Mutating an antibody against Pseudonocardia thioredoxin

The target is thioredoxin from Pseudonocardia: MARTRIRELVVVHDARCATCSRIAQELPGCVTVRVRARSCREPRLAEIYPNLPADVAGCWVPAVGVVRTDGQVRWWPGMRGVLGIAPVLRPGSLPVAVRLLREAVAARR

The starting antibody Fv, numbered sequentially along its heavy (H:) and light (L:) chains, is: VH: QVQLVQSGAEVKKPGASVKVSCKASGYISVFRPTHWVRQAPGQGLEWIGEFILVIGYSNYNEKFKSKATMTVDTSTNTAYMELSSLRSEDTAVYYCASSPVNLGSVALDYWGQGTLVTVSS VL: DIQMTQSPSSLSASVGDRVTITCSASSSLYDVYWYQQKPGKAPKLLIYDTSNLESGVPSRFSGSGSGTDYTFTISSLQPEDIATYYCQQDSANSLTFGQGTKVEIK

In silico complex, binder last:
């Protein structure tokens, strides 16, 4: 069924990096659904998101999580995050969304 | 409606290179990922990699990182895959394929007709 | 990497039979995709996102499953369904196909 609705996006980023954190601040303006920001530094993140990829949980790479209306989260690590954003992207916001994602990926430790 | 038309069959010697083209006819979106997939004679499908033009992103199957290079020429709407240092094990049909226009799916809904690359001494 | 094990590797069935193909993954997947490939032709997408029929695909084809175990079913096999069928995953930031299942009419 192509009608599974996207409830919200989750962005996992390194909150200790100001450049990495810009996506959390600015992505909500680029998309049509709510954006929840999470830090890979949160001690209970894997309990909240049991299917979070290990390299995202370890702060090696940021990720976009697509939360479906059934509660399932699909993770798009790194630059593939654009695939997670695209279905909910506001018209004209692609350049900003891509820049935000590139900045978050490039700032990884 | 999208059609992917690939270049013709190639016969190469071991150690040579080959460049396979994949031209989209009809509507094409710069947001659609282009994928390359190979199939050795009598064998299954093996994913080589993906390229997303709008962000300049390539992601290779680790097995092919030193073998394949994917590029796109936007002026002709043509994707290319170059295979280097060919060996007999690289004999296969090489397909290009694409994902849906909305970039939120990795289903391969359009496929080229395939390009046979034969590597023989 | 996620390994995909398709079963059976081949089968032979009569016209009208129900055919079931399974795909098992080494770790949990988000979704599975099913392709039909006839000899000398490119693969054709039949099922996307586990259970959705691609446009123009006959309703005798269906998909289901979750986690590590996925099923593809042809409810009433037809002569034109002779082909090799592949499952595919994309959950590990890469695409992996099953080994394929060759379906023949006896």
């Amino acid at each position: 069924m192509a009608r599974t609705r996207i409830r919200e996006l989750v962005v996992v980023h390194d909150a200790r990096c100001a450049t990495c954190s810009r996506i959390a601040q600015e992505l909500p303006g680029c998309v049509t659904v709510r954006v929840r920001a999470r830090s890979c530094r949160e001690p209970r993140l894997a309990e909240i998101y049991p299917n979070l990829p290990a390299d995202v949980a370890g702060c090696w790479v940021p990720a976009v999580g697509v939360v479906r209306t059934d509660g399932q989260v699909r993770w798009w690590p790194g630059m593939r995050g654009v695939l997670g954003i695209a279905p909910v992207l506001r018209p004209g916001s692609l350049p900003v969304a891509v820049r935000l994602l590139r900045e978050a990926v490039a700032a990884r430790r | 409606q999208v059609q992917l038309v690939q270049s013709g069959a190639e016969v190469k010697k071991p150690g040579a290179s080959v460049k396979v083209s994949c031209k989209a006819s009809g509507y094409i979106s710069v947001f659609r990922p282009t994928h390359w997939v190979r199939q050795a004679p009598g064998q299954g499908l093996e994913w080589i990699g993906e390229f997303i033009l709008v962000i300049g992103y390539s992601n290779y199957n680790e097995k092919f990182k030193s073998k394949a290079t994917m590029t796109v020429d936007t002026s002709t709407n043509t994707a290319y895959m170059e295979l280097s240092s060919l060996r007999s094990e690289d004999t296969a049909v090489y397909y290009c394929a694409s994902s849906p226009v909305n970039l939120g799916s990795v289903a391969l809904d359009y496929w080229g007709q395939g390009t046979l690359v034969t590597v023989s001494s | 990497d996620i390994q995909m094990t398709q079963s059976p590797s081949s089968l032979s069935a009569s016209v009208g039979d129900r055919v079931t193909i399974t795909c098992s993954a080494s770790s949990s997947l988000y979704d599975v995709y099913w392709y039909q490939q006839k000899p000398g032709k490119a693969p054709k997408l039949l099922i996307y996102d586990t259970s959705n029929l691609e446009s123009g695909v006959p309703s005798r084809f269906s998909g289901s499953g979750s986690g590590t175990d996925y099923t593809f079913t042809i409810s009433s096999l037809q002569p034109e369904d002779i082909a090799t069928y592949y499952c595919q995953q994309d959950s590990a930031n890469s695409l992996t196909f099953g080994q394929g299942t060759k379906v023949e009419i006896k």

Every structure here is a computed prediction, and every binding outcome is judged from those modelled interfaces rather than measured.

Which direction does predicted binding move with H:L103F/L:Y48T? In the parent, which is the best design so far, H:L103 sits in CDR-H3 with no steady contact, and the framework residue L:Y48 just grazes A2 of the target (whose residues carry no prefix). Binding is predicted to stay flat, so the parent is kept. H:F103 packs against R3, while L:T48 has no regular partner. A ring lying against an arginine can be favorable, but the pair brings no net gain.

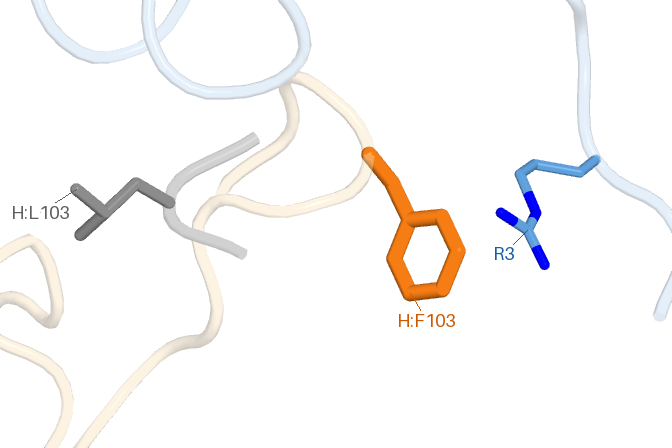
H:L103F near R3, with the old binder laid onto the new pose, the old side chain in gray, the new one in orange and target residues in blue. In every panel, a dashed line is a polar contact in that particular model; the text follows the consensus of the predictions, so the two can differ.

Could H:G104L/L:N52V boost the binder's predicted affinity? H:G104, in CDR-H3, lightly brushes W76, L83 and P87, and L:N52, in CDR-L2, brushes A2. No, binding likely stays level, and the parent stands. H:L104 packs against T4, I6 and V66 and makes a backbone hydrogen bond to R74, while L:V52 holds no contact. There is evidently room for a side chain at H:104, though the contacts don't explain why filling it fails to pay here.

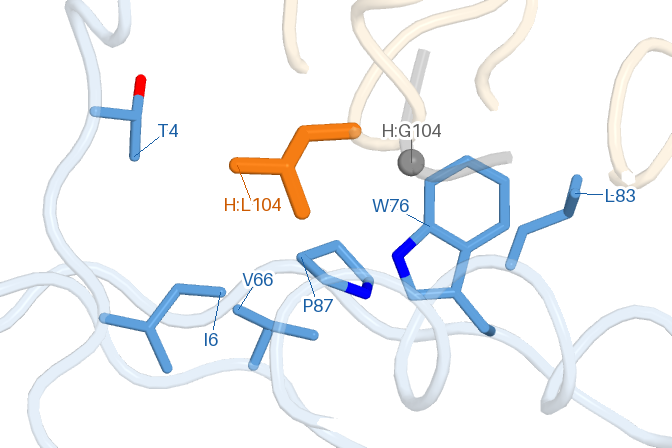
H:G104L with target residues T4, I6, V66, W76, L83 and P87.

Is the H:I55V/H:N102F variant predicted to bind more strongly? H:I55, in CDR-H2, rests on the helical residues M79, V82 and V98, with a backbone hydrogen bond to R102. H:N102, in CDR-H3, only skims P87. Yes, it is predicted to bind more strongly, and it becomes the parent. H:V55 keeps all of those contacts, H:F102 still only skims P87, and nearby H:I52 gains packing against R80. The smaller valine may let CDR-H2 settle closer, but the credit can't be divided between the mutations.

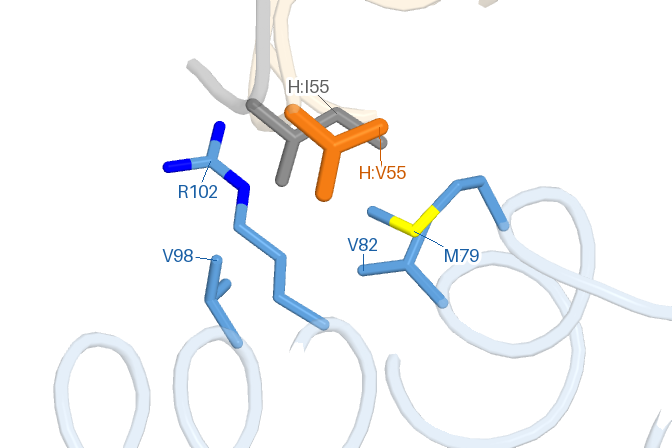
H:I55V with target residues M79, V82, V98 and R102.

Does H:L103Y reduce the modelled affinity? In the new parent, H:L103 packs against T4. No, the prediction is about the same, and the leucine stays. H:Y103 leans on R3 instead, as phenylalanine did. Trading one neighbor for another along the target's N-terminal loop seems to be an even exchange.

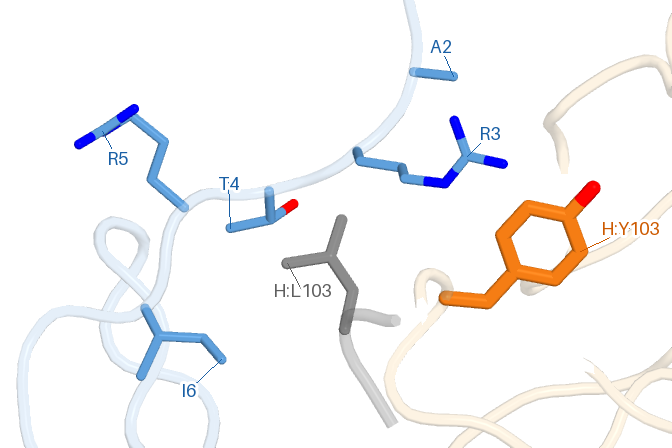
H:L103Y beside the target stretch from A2 to I6.

Which better describes L:Y30R/L:Y33F, a stronger predicted binder than the parent or a weaker one? Both sites lie in CDR-L1. L:Y30 packs against R74 and W75 and hydrogen-bonds to the W75 backbone, while L:Y33 has only a glancing contact with R74. It is predicted to be far weaker, and is dropped. The variant can't be placed reliably on the target, so there are no new contacts to read. Arginine at L:30 probably does the damage, removing a well-seated ring and putting positive charge beside R74, although the lost hydroxyl at L:33 could contribute.

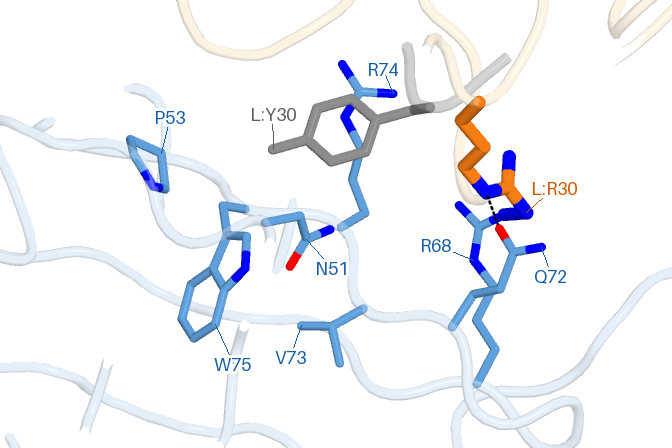
L:Y30R with target residues including R68, V73, R74 and W75.

Where does predicted binding go with L:Y48D? The tyrosine in this parent makes only faint contact with M1. It goes nowhere, and the parent is unchanged. L:D48 finds no lasting partner, even on a target rich in arginine. An acid presumably helps only if it can reach a positive charge, and the tyrosine had little to lose in this pose.

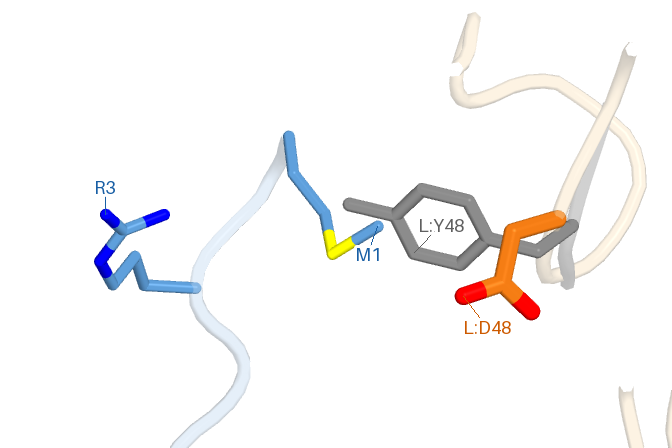
L:Y48D with target residues M1 and R3.

Could H:V55T/L:D90N strengthen the predicted interaction? H:V55 lies against M79, V82 and V98 and bonds to R102 through its backbone. L:D90, in CDR-L3, forms salt bridges with R74 and R80. No, it likely weakens binding a great deal, and neither mutation is kept. No trustworthy pose emerges. Both swaps preserve shape but change chemistry: threonine brings a hydroxyl into a greasy patch, and asparagine removes the charge that pairs with the arginines. Either could account for the loss.

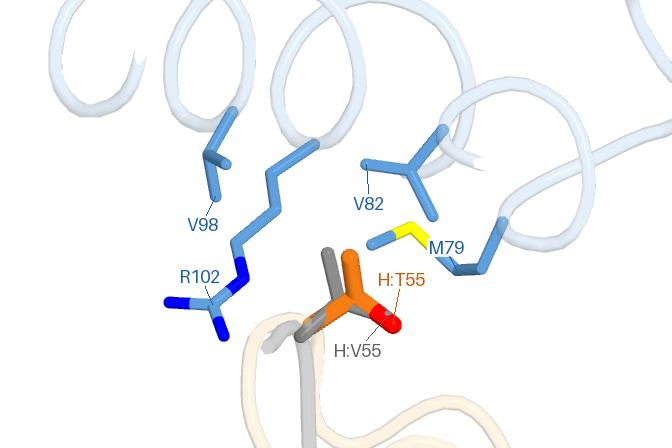
H:V55T, with the variant laid onto the parent's pose, near M79, V82, V98 and R102.

Is H:G104R/L:D90V expected to bind more tightly? H:G104 now makes a backbone hydrogen bond to R74, and L:D90 bridges R74 and R80. No, it is expected to bind much more weakly, so the parent remains. Again the docking is too uncertain to interpret. The variant adds a positive charge and removes a negative one opposite an already positive surface. Both variants that give up L:D90 fare very badly, which points to that aspartate, though neither changes it alone.

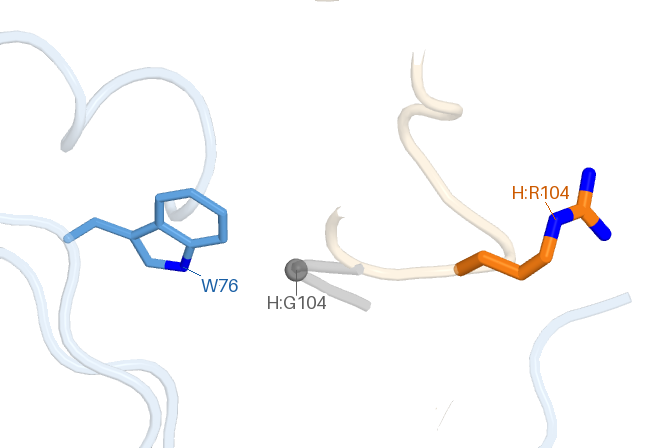
H:G104R, with the variant laid onto the parent's pose, near W76.

Does H:L103M lower the predicted affinity? The leucine it replaces rests against T4. No, computed binding is left about as it is, and the mutation is not adopted. H:M103 settles on nothing in particular. With leucine, phenylalanine, tyrosine and methionine all performing alike, this position appears to contribute little, at least among large uncharged side chains.

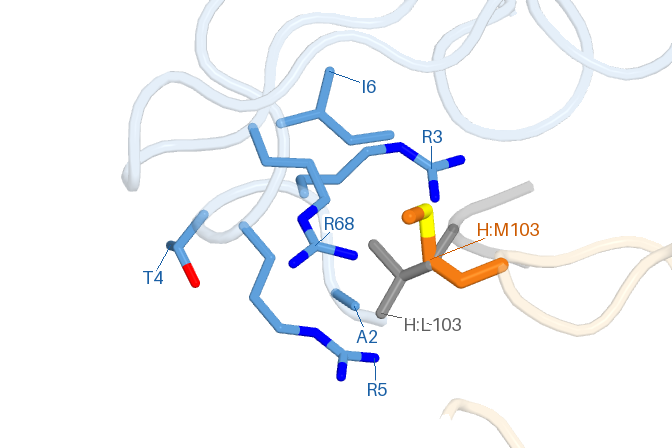
H:L103M with the target's A2 to I6 stretch and R68.

Is H:G104F a stronger or a weaker binder than the parent in the prediction? The glycine offers only its backbone hydrogen bond to R74. It is a stronger predicted binder and takes over as the parent. H:F104 packs against T4, V66, R68 and R74, and as the only mutation it earns the credit. Leucine also reached this area without a net gain, so being hydrophobic may not be enough. A broad, flat ring probably fits better between the valine and the long arginine side chains.

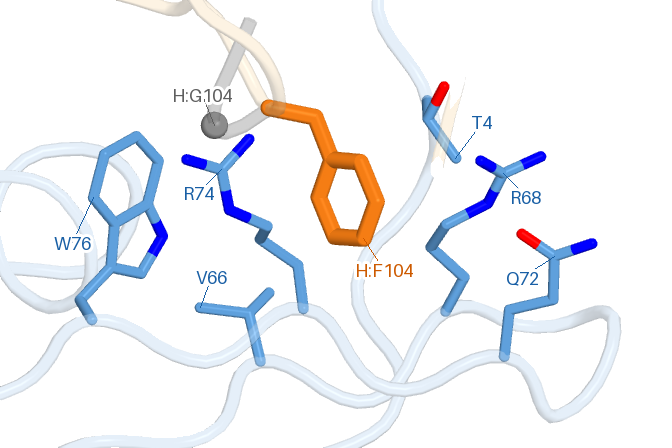
H:G104F with target residues including T4, V66, R68 and R74.

Which way does H:S105D/L:N93S shift predicted binding? H:S105, in CDR-H3, sits at the edge of contact with R74, while L:N93, in CDR-L3, packs against R80 and hydrogen-bonds to it. The prediction moves downward, and the variant is set aside. H:D105 merely brushes R3 and R74 without forming a salt bridge, and L:S93 keeps only a slight touch on R80. H:F104 also shifts, gaining I6 and losing R74. The cost could come from the lost hydrogen bond or from an unpaired charge next to the phenylalanine.

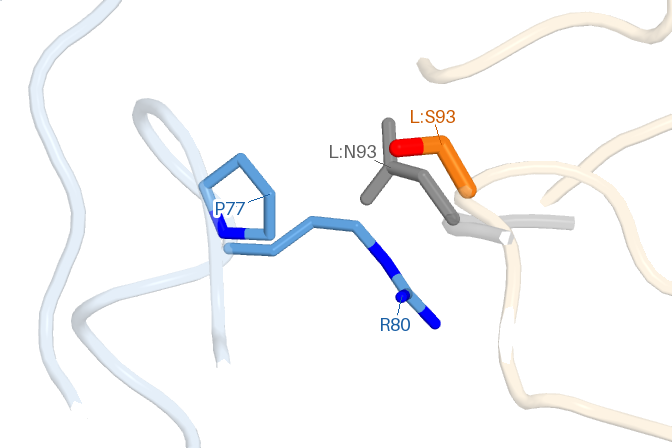
L:N93S with target residues P77 and R80.

Could H:S105D/H:V106I improve the modelled binding? H:S105 grazes R74, and its neighbor H:V106 packs against W76. No, it likely reduces binding, and the parent holds. H:I106 stays on W76, and H:D105 again fails to pair with R74. The contacts hardly change, so they explain little. Aspartate at H:105 is the common suspect in this variant and the previous one, perhaps because it gives up some water without gaining a partner.

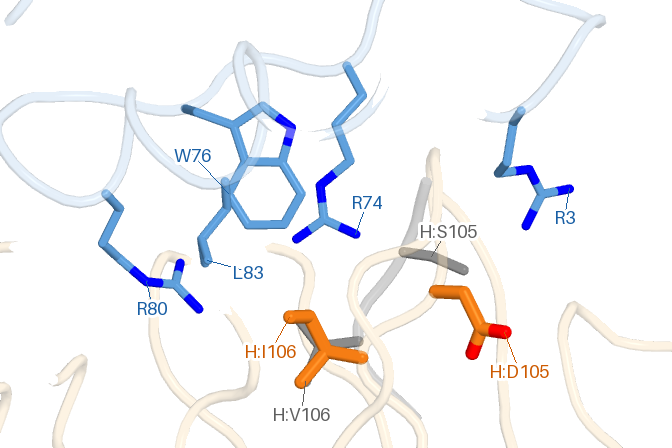
H:V106I and H:S105D with target residues R3, R74, W76, R80 and L83.

Is H:V55I/L:Y48S predicted to hold the target more firmly? H:V55 has its usual contacts with M79, V82, V98 and R102. In this parent, L:Y48 packs against M1 and hydrogen-bonds to the backbone of A2. No, it is predicted to bind more weakly, and is discarded. H:I55 reproduces the valine's contacts, but L:S48 loses hold of the N-terminus. The tyrosine could be replaced when it was hardly engaged, and may matter now that it is. The return to isoleucine may also undo part of the earlier gain.

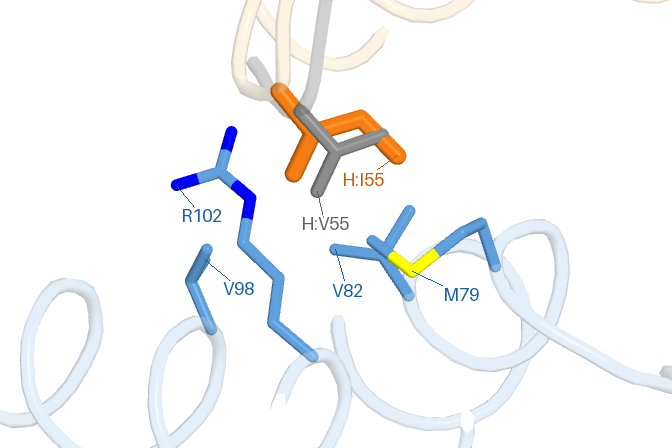
H:V55I with target residues M79, V82, V98 and R102.

Does H:Y57I/H:F104E reduce the computed affinity? H:Y57, in CDR-H2, lies against M79, and H:F104 against T4, V66, R68 and R74. Yes, predicted affinity falls, and both aromatics are retained. H:I57 still reaches M79, but H:E104 gives up the ring's contacts and packs only against R3. H:F31 also loses V82, A86 and L94. L:Y30 gains V73 and L:D31 gains a salt bridge to R68, evidently without making up the difference. Since phenylalanine helped on its own, its removal is the likelier cause.

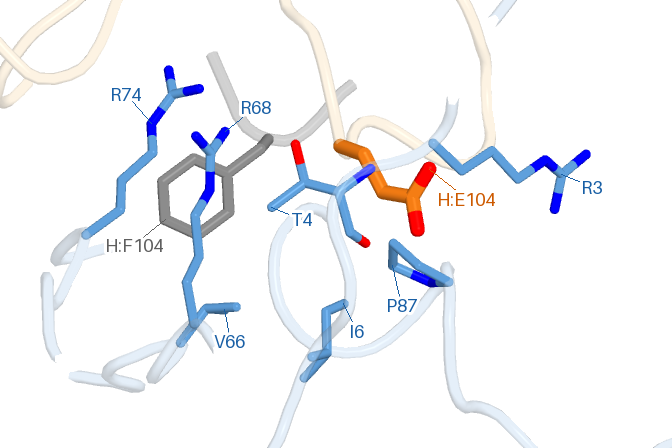
H:F104E with target residues including R3, T4, V66, R68 and R74.

Does H:V101I/L:N93S make a stronger predicted binder or a weaker one? H:V101, in CDR-H3, has no consistent contact, and L:N93 packs against and hydrogen-bonds to R80. It makes a stronger one in the prediction, and both mutations are carried forward. H:I101 lightly touches L83, A86 and P87, while L:S93 packs against R80 without the hydrogen bond. Along the loop, H:F102 gains A86, H:L103 gains R3 and H:F104 gains I6, whereas H:F31 loses V82 and A86 and H:P33 loses L83. The larger isoleucine may help seat CDR-H3, though it is not tested alone. L:N93S appears in both a losing and a winning variant, which suggests its hydrogen bond is dispensable and adds to the suspicion of H:S105D.

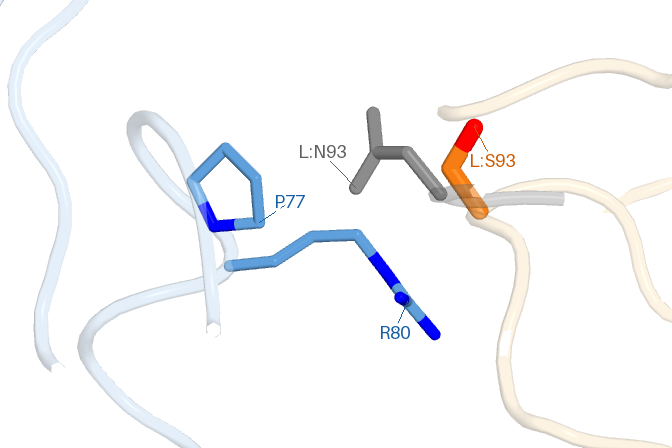
L:N93S alongside P77 and R80 of the target.

The best design overall carries H:I55V/H:V101I/H:N102F/H:G104F/L:N93S. It has a confidently modelled interface and is predicted to bind far better than the start.

Its sequence is: VH: QVQLVQSGAEVKKPGASVKVSCKASGYISVFRPTHWVRQAPGQGLEWIGEFILVVGYSNYNEKFKSKATMTVDTSTNTAYMELSSLRSEDTAVYYCASSPIFLFSVALDYWGQGTLVTVSS VL: DIQMTQSPSSLSASVGDRVTITCSASSSLYDVYWYQQKPGKAPKLLIYDTSNLESGVPSRFSGSGSGTDYTFTISSLQPEDIATYYCQQDSASSLTFGQGTKVEIK

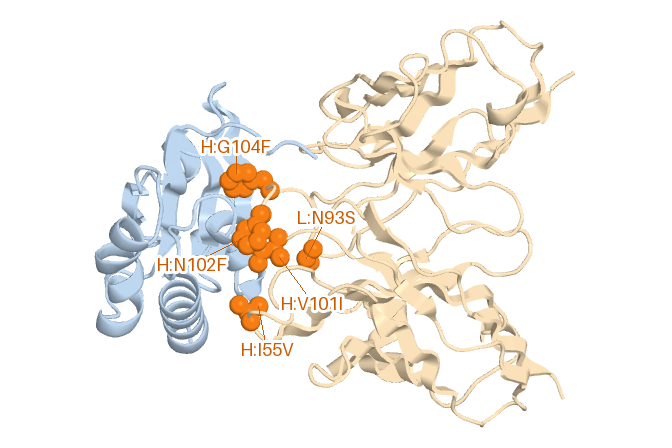
The final complex, with the target in pale blue, the binder in pale orange and side chains that differ from the start as orange spheres.

For this target, the predictions favor well-placed acids opposite its arginines: L:D90 at R74, L:D31 at R68 and H:E50 at R80. They also favor aromatics at L:Y30, which packs on R74 and bonds to the W75 backbone, and at L:Y48 once it engages M1 and A2.

The rest is largely nonpolar. H:I52, H:V54, H:V55 and H:Y57 cover the helical patch of M79, V82, L83, L94 and V98, with a small hydrophobic residue favored at H:55. In CDR-H3, the best-supported choice is phenylalanine at H:104, which ends up against R3, I6, V66, G84, P87 and V88. H:F102 on A86 and H:V106 on W76 add to the packing, while H:103 accepts several large uncharged residues.

The predictions, though mostly from paired mutations, argue against neutralizing L:D90, placing arginine at L:30, making H:55 polar, or putting a charge at H:104 or an aspartate at H:105. Even on this positive surface, they favor keeping the existing salt bridges and improving the packing over adding acids that have no partner.